# Nanobody mutations against a Parcubacteria DUF4116 protein

Target, a DUF4116 domain-containing protein from the Parcubacteria group (possibly one domain of it): MNEDLLKNQEFVKKKNKFLSAMKSGREIKIDELITDNELMADKETVLCMLQTQGGDLLKHVSANLKDDEQVVFQACTNEGVNPAMNDATPFEHASERIKSSDQFMSKLKKYWLAFGRNDQAGLIQRYSLQRKNNLAS

Starting nanobody (VHH): QVQLAESGGGLVQPGGSLRLSCSASGGVSSIFRMGWYRQAPGKQRELVASIYLFFFGGTNYADSVKGRFTISRDNVEKRVYLEMNNLKPEDTAVYYCNAVDDDGAYWGQGTQVTVSS

Modelled complex:
């Protein structure tokens, strides 16, 4: 239908506008990006945003992508130039399935230990313990 | 098993240029990020530059190297380069290649860069 084609063309145009700006380091209207439900459900856009704008933005991403192990792993291993923003705290925004995965948590802890970040490995362990305590209540 | 091979370090005068190269081999299909870190004597290791290998190839740079260093990648292979221009004595360090895949992070053995007048 012509309406469906026009909506797709409009989505591609706005997606490419944000991708181009983020790739080139140009200023973006972050509030417009994170409130757009279509863009926050688009894996390419979300990975670009997490890579260039910060892993903490995982909290705005669609539920399906919060359940995507690649998306969550890349959010939790974001390597910006600001060391205070290089952490595993985005993990709290992951789906309940990912937050209950011992396999995923072990992989994430191994990553941070490889960077000598015992503080971040400990944070993941504390999230696991908090979740287990909440489920036991 | 990912293995990293660095090359291109050495001694250079202030204002000079060097190009570092790093190639990844073994188990490389899921590497999504590669980059360079450096560690000077008495200092903590710091990010110099990183590049994402899938999608659009986004890059990050430390503020201290912006405009002087450029990270790039080989489109065909899991290989990255660091072009270092206008080198300064404070750039003296061991430079480590880093790669990240879905299973974790891997490090090269390091290559010495010395900028001395």
């Amino acid at each position: 239908m012509n309406e469906d084609l026009l909506k797709n063309q409009e989505f591609v145009k706005k997606k490419n506008k944000f991708l181009s700006a983020m790739k080139s380091g140009r200023e973006i209207k972050i509030d417009e990006l994170i409130t757009d439900n279509e863009l926050m459900a688009d894996k390419e856009t979300v990975l670009c945003m997490l890579q260039t704008q910060g892993g903490d933005l995982l909290k705005h991403v669609s539920a399906n992508l919060k359940d995507d192990e690649q998306v969550v792993f890349q959010a939790c291993t974001n390597e910006g130039v600001n060391p205070a923003m290089n952490d595993a705290t985005p993990f709290e925004h992951a789906s309940e399935r990912i937050k209950s995965s011992d396999q995923f948590m072990s992989k994430l802890k191994k990553y941070w230990l490889a960077f000598g970040r015992n503080d971040q490995a400990g944070l993941i362990q504390r999230y696991s313990l908090q979740r287990k305590n909440n489920l036991a209540s | 098993q990912v293995q990293l091979a660095e090359s291109g370090g050495g001694l250079v005068q202030p204002g000079g240029s060097l190009r570092l190269s790093c190639s990844a081999s073994g188990g490389v299909s899921s590497i999504f990020r590669m980059g360079w870190y450096r560690q000077a004597p008495g200092k903590q290791r710091e990010l110099v530059a990183s590049i994402y290998l899938f999608f659009f190839g986004g890059t990050n740079y430390a503020d201290s190297v912006k405009g002087r260093f450029t990270i790039s990648r080989d489109n065909v292979e899991k290989r990255v380069y660091l072009e270092m221009n206008n080198l300064k004595p404070e750039d003296t360090a061991v430079y480590y290649c880093n790669a990240v895949d879905d299973d974790g992070a891997y490090w090269g053995q390091g290559t010495q860069v010395t900028v001395s007048s």

Residues are numbered sequentially along each chain, not by an antibody scheme. All structures and changes in binding came from computer prediction, with nothing measured at the bench.

The site was mostly helical. The nanobody's CDR2 lay against target K23, E44, L47, C48, Q51 and T52, while CDR3 and nearby framework residues met target K107, Y111, A114 and F115. Between these patches, CDR1 reached target F73, Q74, T77 and the loop residue E79. All mutations below are in the nanobody, and each variant was built on the running best and compared with it.

## 1. G58K

G58K gave a better predicted binder and became the running best. The CDR2 glycine had made no lasting contact, whereas lysine brushed target Q51 and T52. Nanobody N60 lost its hydrogen bond to the target E79 backbone. The long side chain may have helped by extending CDR2's reach, though its contact was light.

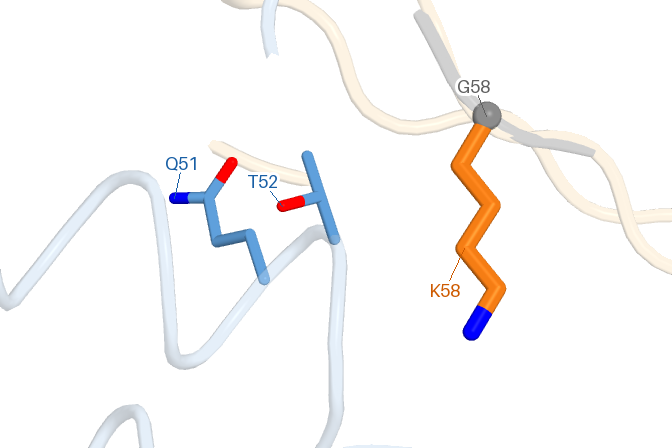
G58K near target Q51 and T52, with the old binder laid onto the new pose (old side chain gray, new orange, target residues blue). Throughout, dashed lines are the polar contacts of just the one model drawn; a bond that most other predictions lack is treated as absent in the text.

## 2. V28T/D102F

V28T/D102F was predicted to bind worse and was dropped. Position 28 in CDR1 stayed clear of the target. In CDR3, D102 had hydrogen-bonded to target Q70 and Q74. Phenylalanine replaced those bonds with packing against Q70, F73 and Q74, keeping the backbone bond to target K107. Nanobody F55 also lost touch with target K23.

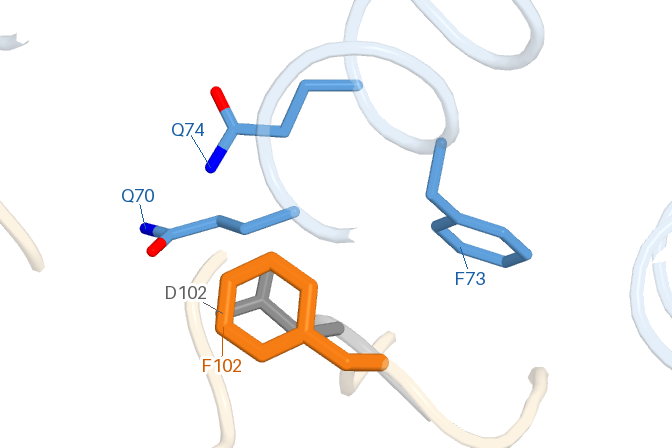
D102F with target Q70, F73 and Q74.

## 3. K58L/A105L

Combining K58L with A105L made a far poorer predicted binder, which was not kept. It could not be placed reliably on the target. A105 in CDR3 had rested against target Y111 and F115, where leucine may be too bulky, but the loss of K58 could also have contributed.

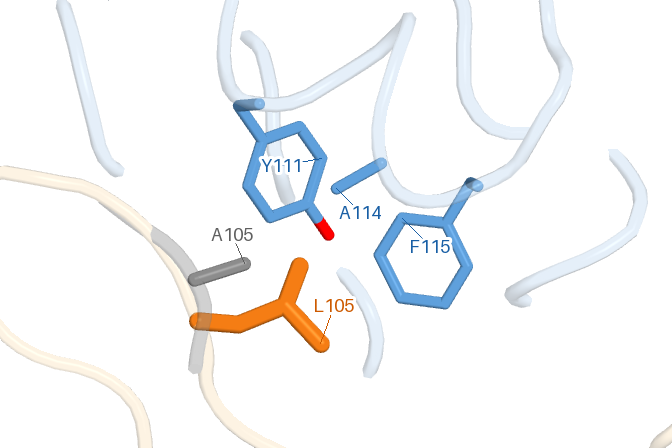
A105L with target Y111, A114 and F115.

## 4. D102F

On its own, D102F was predicted to bind far worse and was discarded, its pose uncertain. Phenylalanine cannot make the aspartate's hydrogen bonds to target Q70 and Q74, which may have mattered in this background. The contacts did not explain why it fared worse than variant 2.

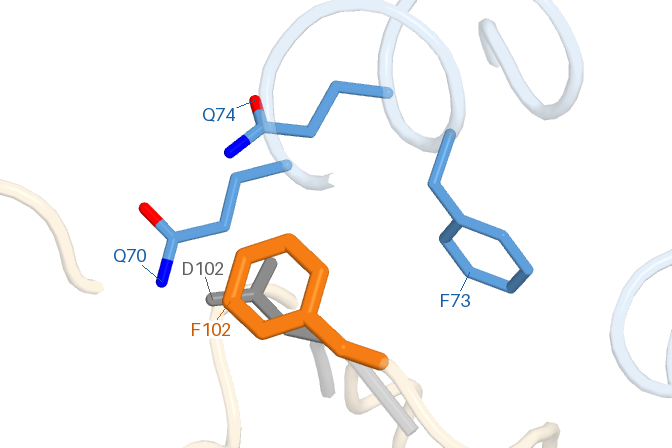
D102F beside target Q70, F73 and Q74.

## 5. Y52I/F56L/D103S/G104Q

Y52I/F56L/D103S/G104Q was a much poorer predicted binder, with no dependable pose, and was set aside. In CDR2, Y52 had leaned on target Q51 and hydrogen-bonded to N78, while F56 had covered target K23, G25 and T52. In CDR3, D103 and G104 had only grazed target K107 and F73, respectively. Losing both aromatic rings is a plausible cause, but no mutation could be singled out.

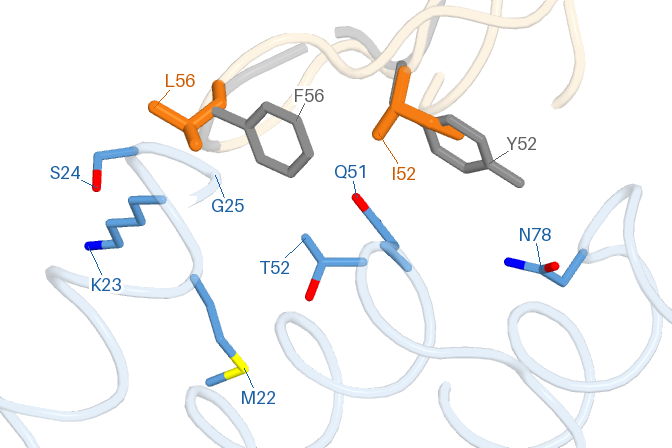
F56L and Y52I laid onto the earlier pose, near target K23, G25, Q51, T52 and N78.

## 6. F55V/D102Q

With F55V/D102Q, the nanobody was predicted to bind worse, so the running best stood. F55 in CDR2 had nestled against target K23, L47, C48 and Q51, whereas the shorter valine only skimmed K23 and E44. Q102 kept the contact with target Q70 and the backbone bond to K107, but not the side-chain hydrogen bonds. The bond from nanobody Y52 to target N78 also disappeared.

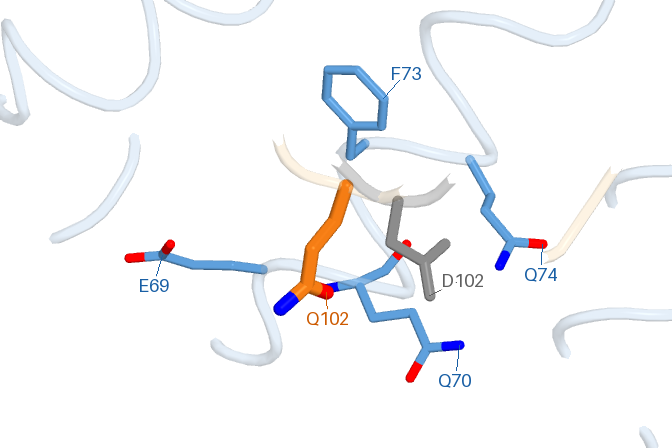
D102Q with target E69, Q70, F73 and Q74.

## 7. D103E/A105G

D103E/A105G was predicted to bind much worse and was rejected. No trustworthy pose emerged. Glutamate preserved the charge at a position only lightly touching target K107, while glycine removed the methyl group lying against target Y111 and F115 and may have loosened CDR3. The latter seemed the likelier cause, though it was not isolated.

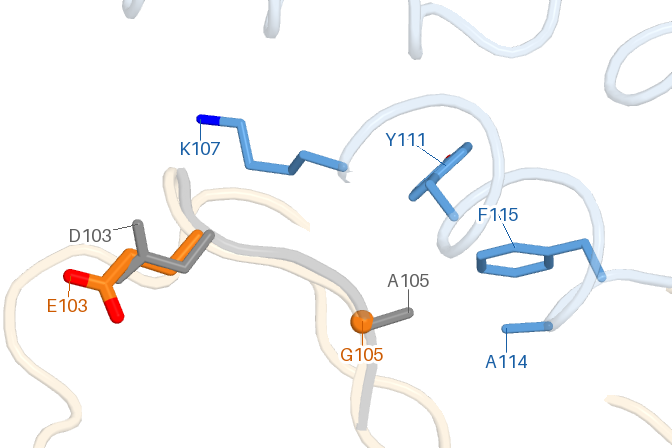
A105G and D103E laid onto the earlier pose, near target K107, Y111, A114 and F115.

## 8. R33T

R33T produced a far poorer predicted binder and was not carried forward. R33 in CDR1 had lain along target E79, formed a salt bridge with it, and hydrogen-bonded to target Y111 and the T77 backbone. Threonine is short and uncharged, so it probably could not sustain this network, and the pose became unreliable.

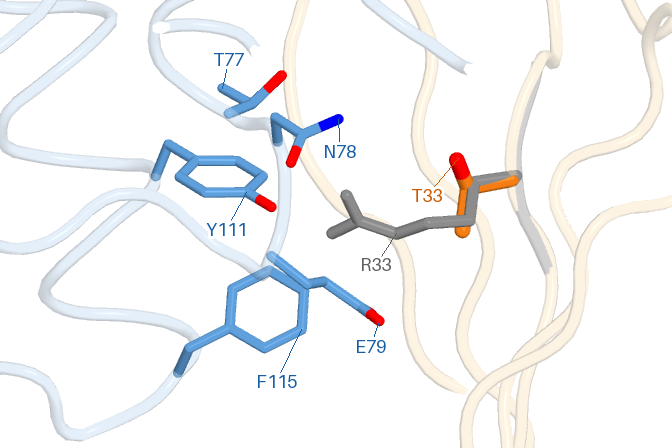
R33T laid onto the earlier pose, near target T77, N78, E79, Y111 and F115.

## 9. D102Y/A105G

The D102Y/A105G variant was predicted to bind far worse and was dropped, lacking a credible pose. It put a large ring where aspartate had bonded to target Q70 and Q74, and removed the alanine's contact with target Y111 and F115. Either change could have been responsible.

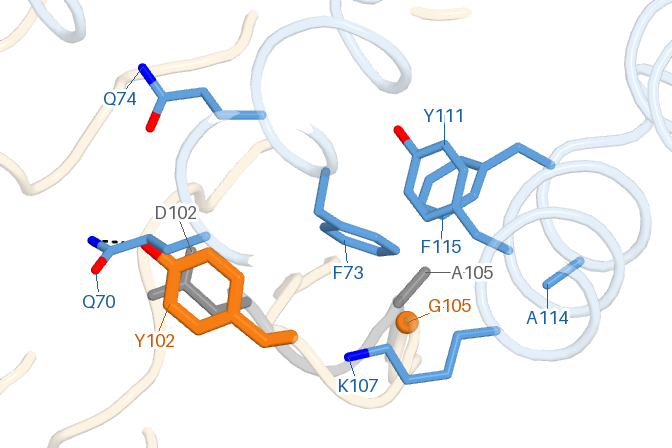
D102Y and A105G with target Q70, F73, Q74, K107, Y111 and F115.

## 10. F54S/F55G/D102N/D103E

F54S/F55G/D102N/D103E was a better predicted binder, and all its mutations joined K58 in the running best. In CDR2, F54 had only grazed target Q51, whereas serine hydrogen-bonded to it. G55 gave up the phenylalanine's packing. N102 retained the contact with target Q70 and the backbone bond to K107 but lost the side-chain bonds, and E103 stayed in light contact with K107. Nanobody N60 lost a bond to target E79.

The new bond at 54 may have helped, but with so much contact lost, the interface did not fully explain the gain.

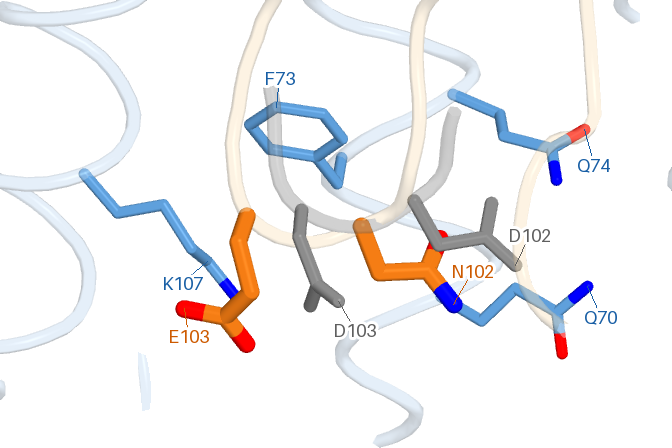
D102N and D103E with target Q70, F73, Q74 and K107.

## 11. R33Y

After R33Y, the nanobody was predicted to bind far worse, and arginine was retained. The variant had no well-defined pose. Tyrosine is large and can donate a hydrogen bond, but it has no positive charge for target E79 and seems unlikely to bridge T77 and Y111 as arginine did.

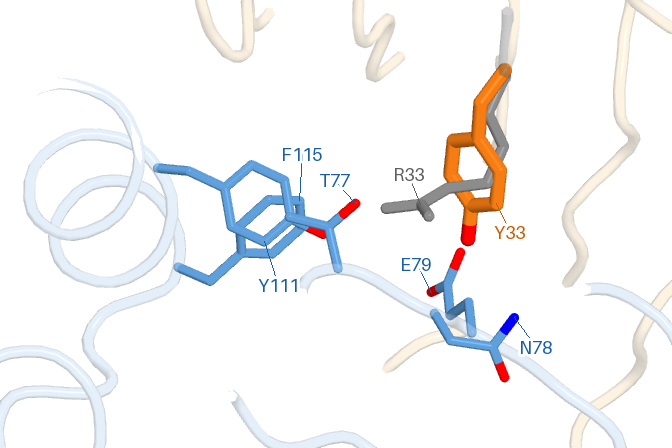
R33Y laid onto the earlier pose, near target T77, N78, E79, Y111 and F115.

## 12. R33K/S54M/N102T/A105L

R33K/S54M/N102T/A105L was a much poorer predicted binder and was discarded, with its placement unresolved. Lysine kept the charge facing target E79 but lacked arginine's branched hydrogen-bonding group. Methionine removed the hydroxyl that had bonded to target Q51, threonine altered the side chain against Q70, and leucine added bulk by Y111 and F115. Their effects could not be separated.

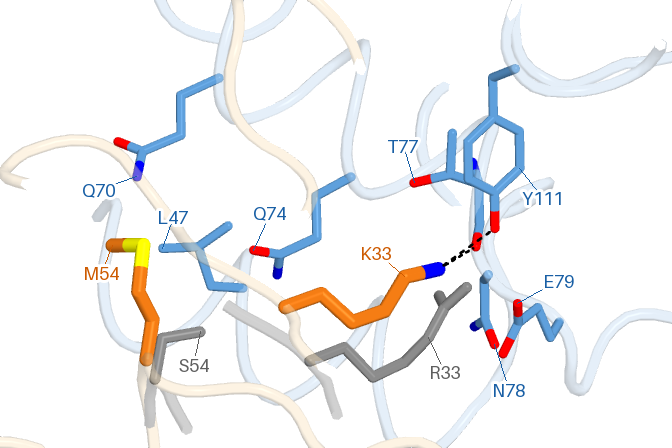
R33K and S54M with target L47, Q74, T77, E79 and Y111.

## 13. G104V

G104V was predicted to bind much worse and was not kept. No convincing pose was found. The glycine had only brushed target F73 and Y111, so a branched side chain may have crowded that surface or prevented a CDR3 backbone shape that glycine allows.

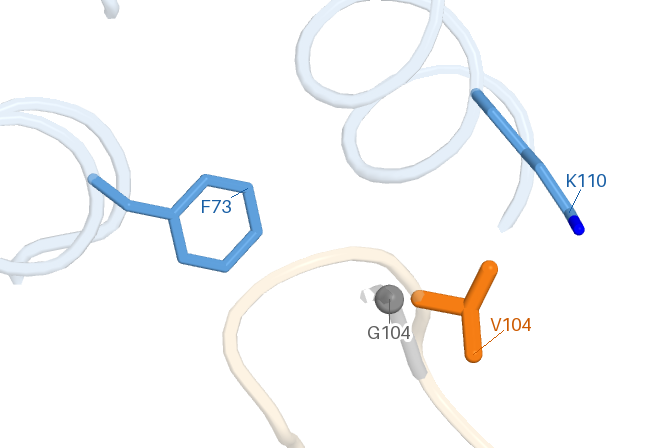
G104V laid onto the earlier pose, near target F73 and K110.

## 14. V28T/G55F

V28T/G55F was predicted to bind about as well as the running best, which stayed in place. Position 28 again made no lasting contact. The restored F55 only grazed target K23, adding little over glycine, in keeping with the flat result.

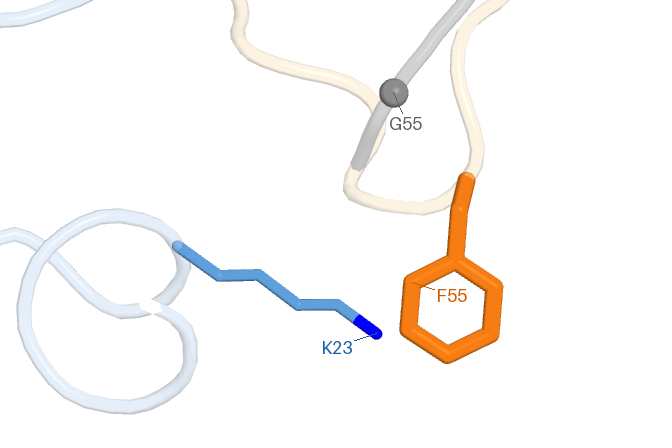
G55F with target K23.

## 15. G55F/N102F

Pairing G55F with N102F gave a far poorer predicted binder, which was dropped. F55 now rested on target E44 and L47, but F102 made only the asparagine's contacts, with target Q70 and, through its backbone, K107. Nanobody S54 lost its hydrogen bond to target Q51. That loss may have contributed, though it hardly accounted for so large a decline.

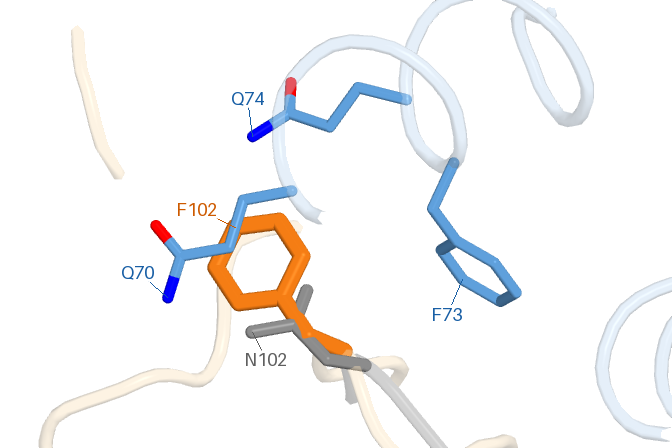
N102F with target Q70, F73 and Q74.

## 16. S54Q/N102F

S54Q/N102F was predicted to bind better and became the running best. The longer Q54 hydrogen-bonded to target Q74 instead of Q51. F102 spread across target Q70, F73 and Q74, giving up the backbone bond to K107, and nanobody Y52 lost a bond to the target E79 backbone.

Phenylalanine at 102 had accompanied poorer predictions in variants 2, 4 and 15. One reading is that Q54 supplied target Q74 with a polar partner, which the ring cannot be.

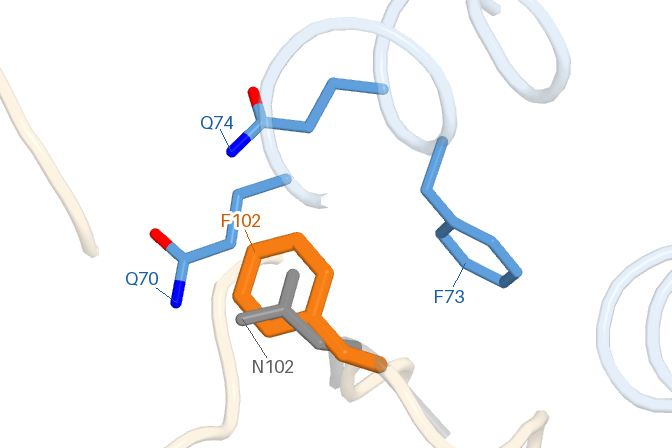
N102F beside target Q70, F73 and Q74.

## 17. Y52F

Y52F made a far poorer predicted binder, and tyrosine stayed. Both rings lay against target Q51, so the contacts did not explain the result. The hydroxyl had no steady target partner in the running best, although Y52 had bonded to the target's N78–E79 loop in earlier designs.

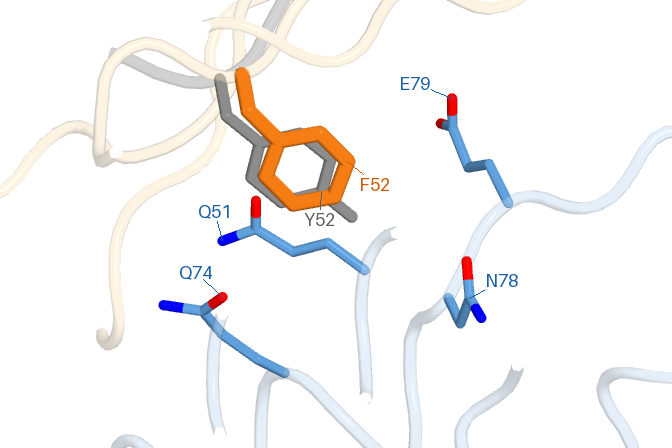
Y52F with target Q51, Q74, N78 and E79.

## 18. G55F

With G55F, the nanobody was a better predicted binder, and the mutation was kept. Where glycine had made no lasting contact, the ring settled against target E44, L47 and C48. Nanobody Q54 gained a hydrogen bond to target Q51, and F56 gained contact with target M22, suggesting a snugger CDR2. This sequence differed from variant 15 only in having glutamine rather than serine at 54, so Q54 was decisive in this background.

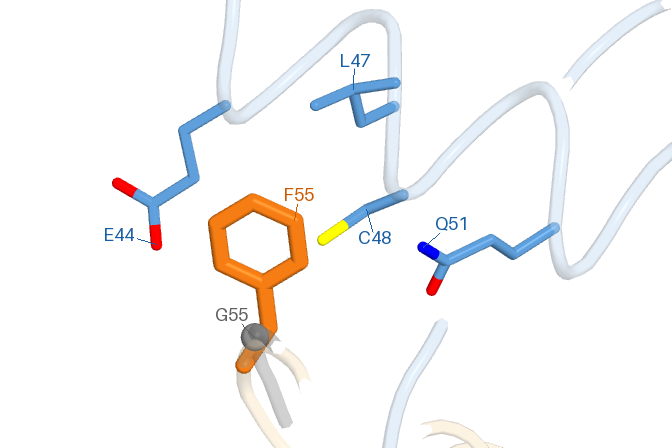
G55F with target E44, L47, C48 and Q51.

## Best design

Variant 18 was the best overall and was predicted to bind far better than the start, with a confidently modelled interface. Its net mutations were F54Q/G58K/D102F/D103E, with F55 removed and later restored.

Final sequence: QVQLAESGGGLVQPGGSLRLSCSASGGVSSIFRMGWYRQAPGKQRELVASIYLQFFGKTNYADSVKGRFTISRDNVEKRVYLEMNNLKPEDTAVYYCNAVDFEGAYWGQGTQVTVSS

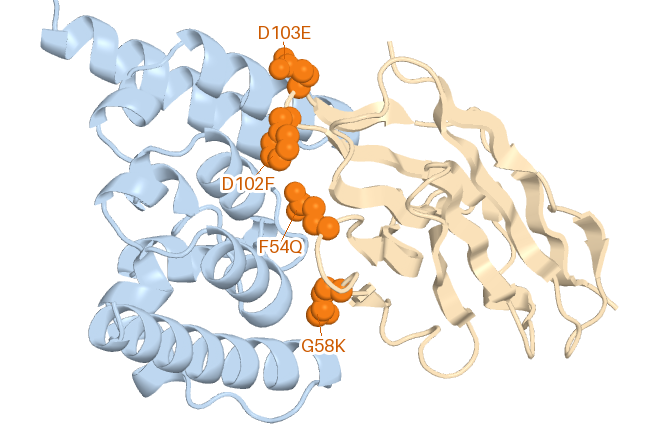
The final complex, with the target pale blue, the nanobody pale orange and side chains that differ from the start as orange spheres.

## What this target wants from a binder

The predictions favored arginine at nanobody position 33, linking target T77, E79 and Y111. Neither threonine nor tyrosine could replace it. In CDR2 they favored tyrosine over phenylalanine at 52, glutamine at 54 to bond with target Q51 and Q74, and lysine at 58 against target T52. Aromatic F55 and F56 covered the helical patch around target M22, L47 and C48, although F55 improved the prediction only in the design carrying Q54.

Against target Q70, F73 and Q74, nanobody F32 was joined by F102, which was likewise favored only alongside Q54. Nanobody Y37, N98, V100, A105 and W107 enclosed target Y111 and F115, though of these only A105 was varied. Small residues were preferred at 104 and 105: G104V alone was strongly disfavored, as was every combination that replaced A105.

Overall, the predictions argued against removing R33 or the Y52 hydroxyl, resizing positions 104 and 105, and adding a ring at 102 without glutamine at 54.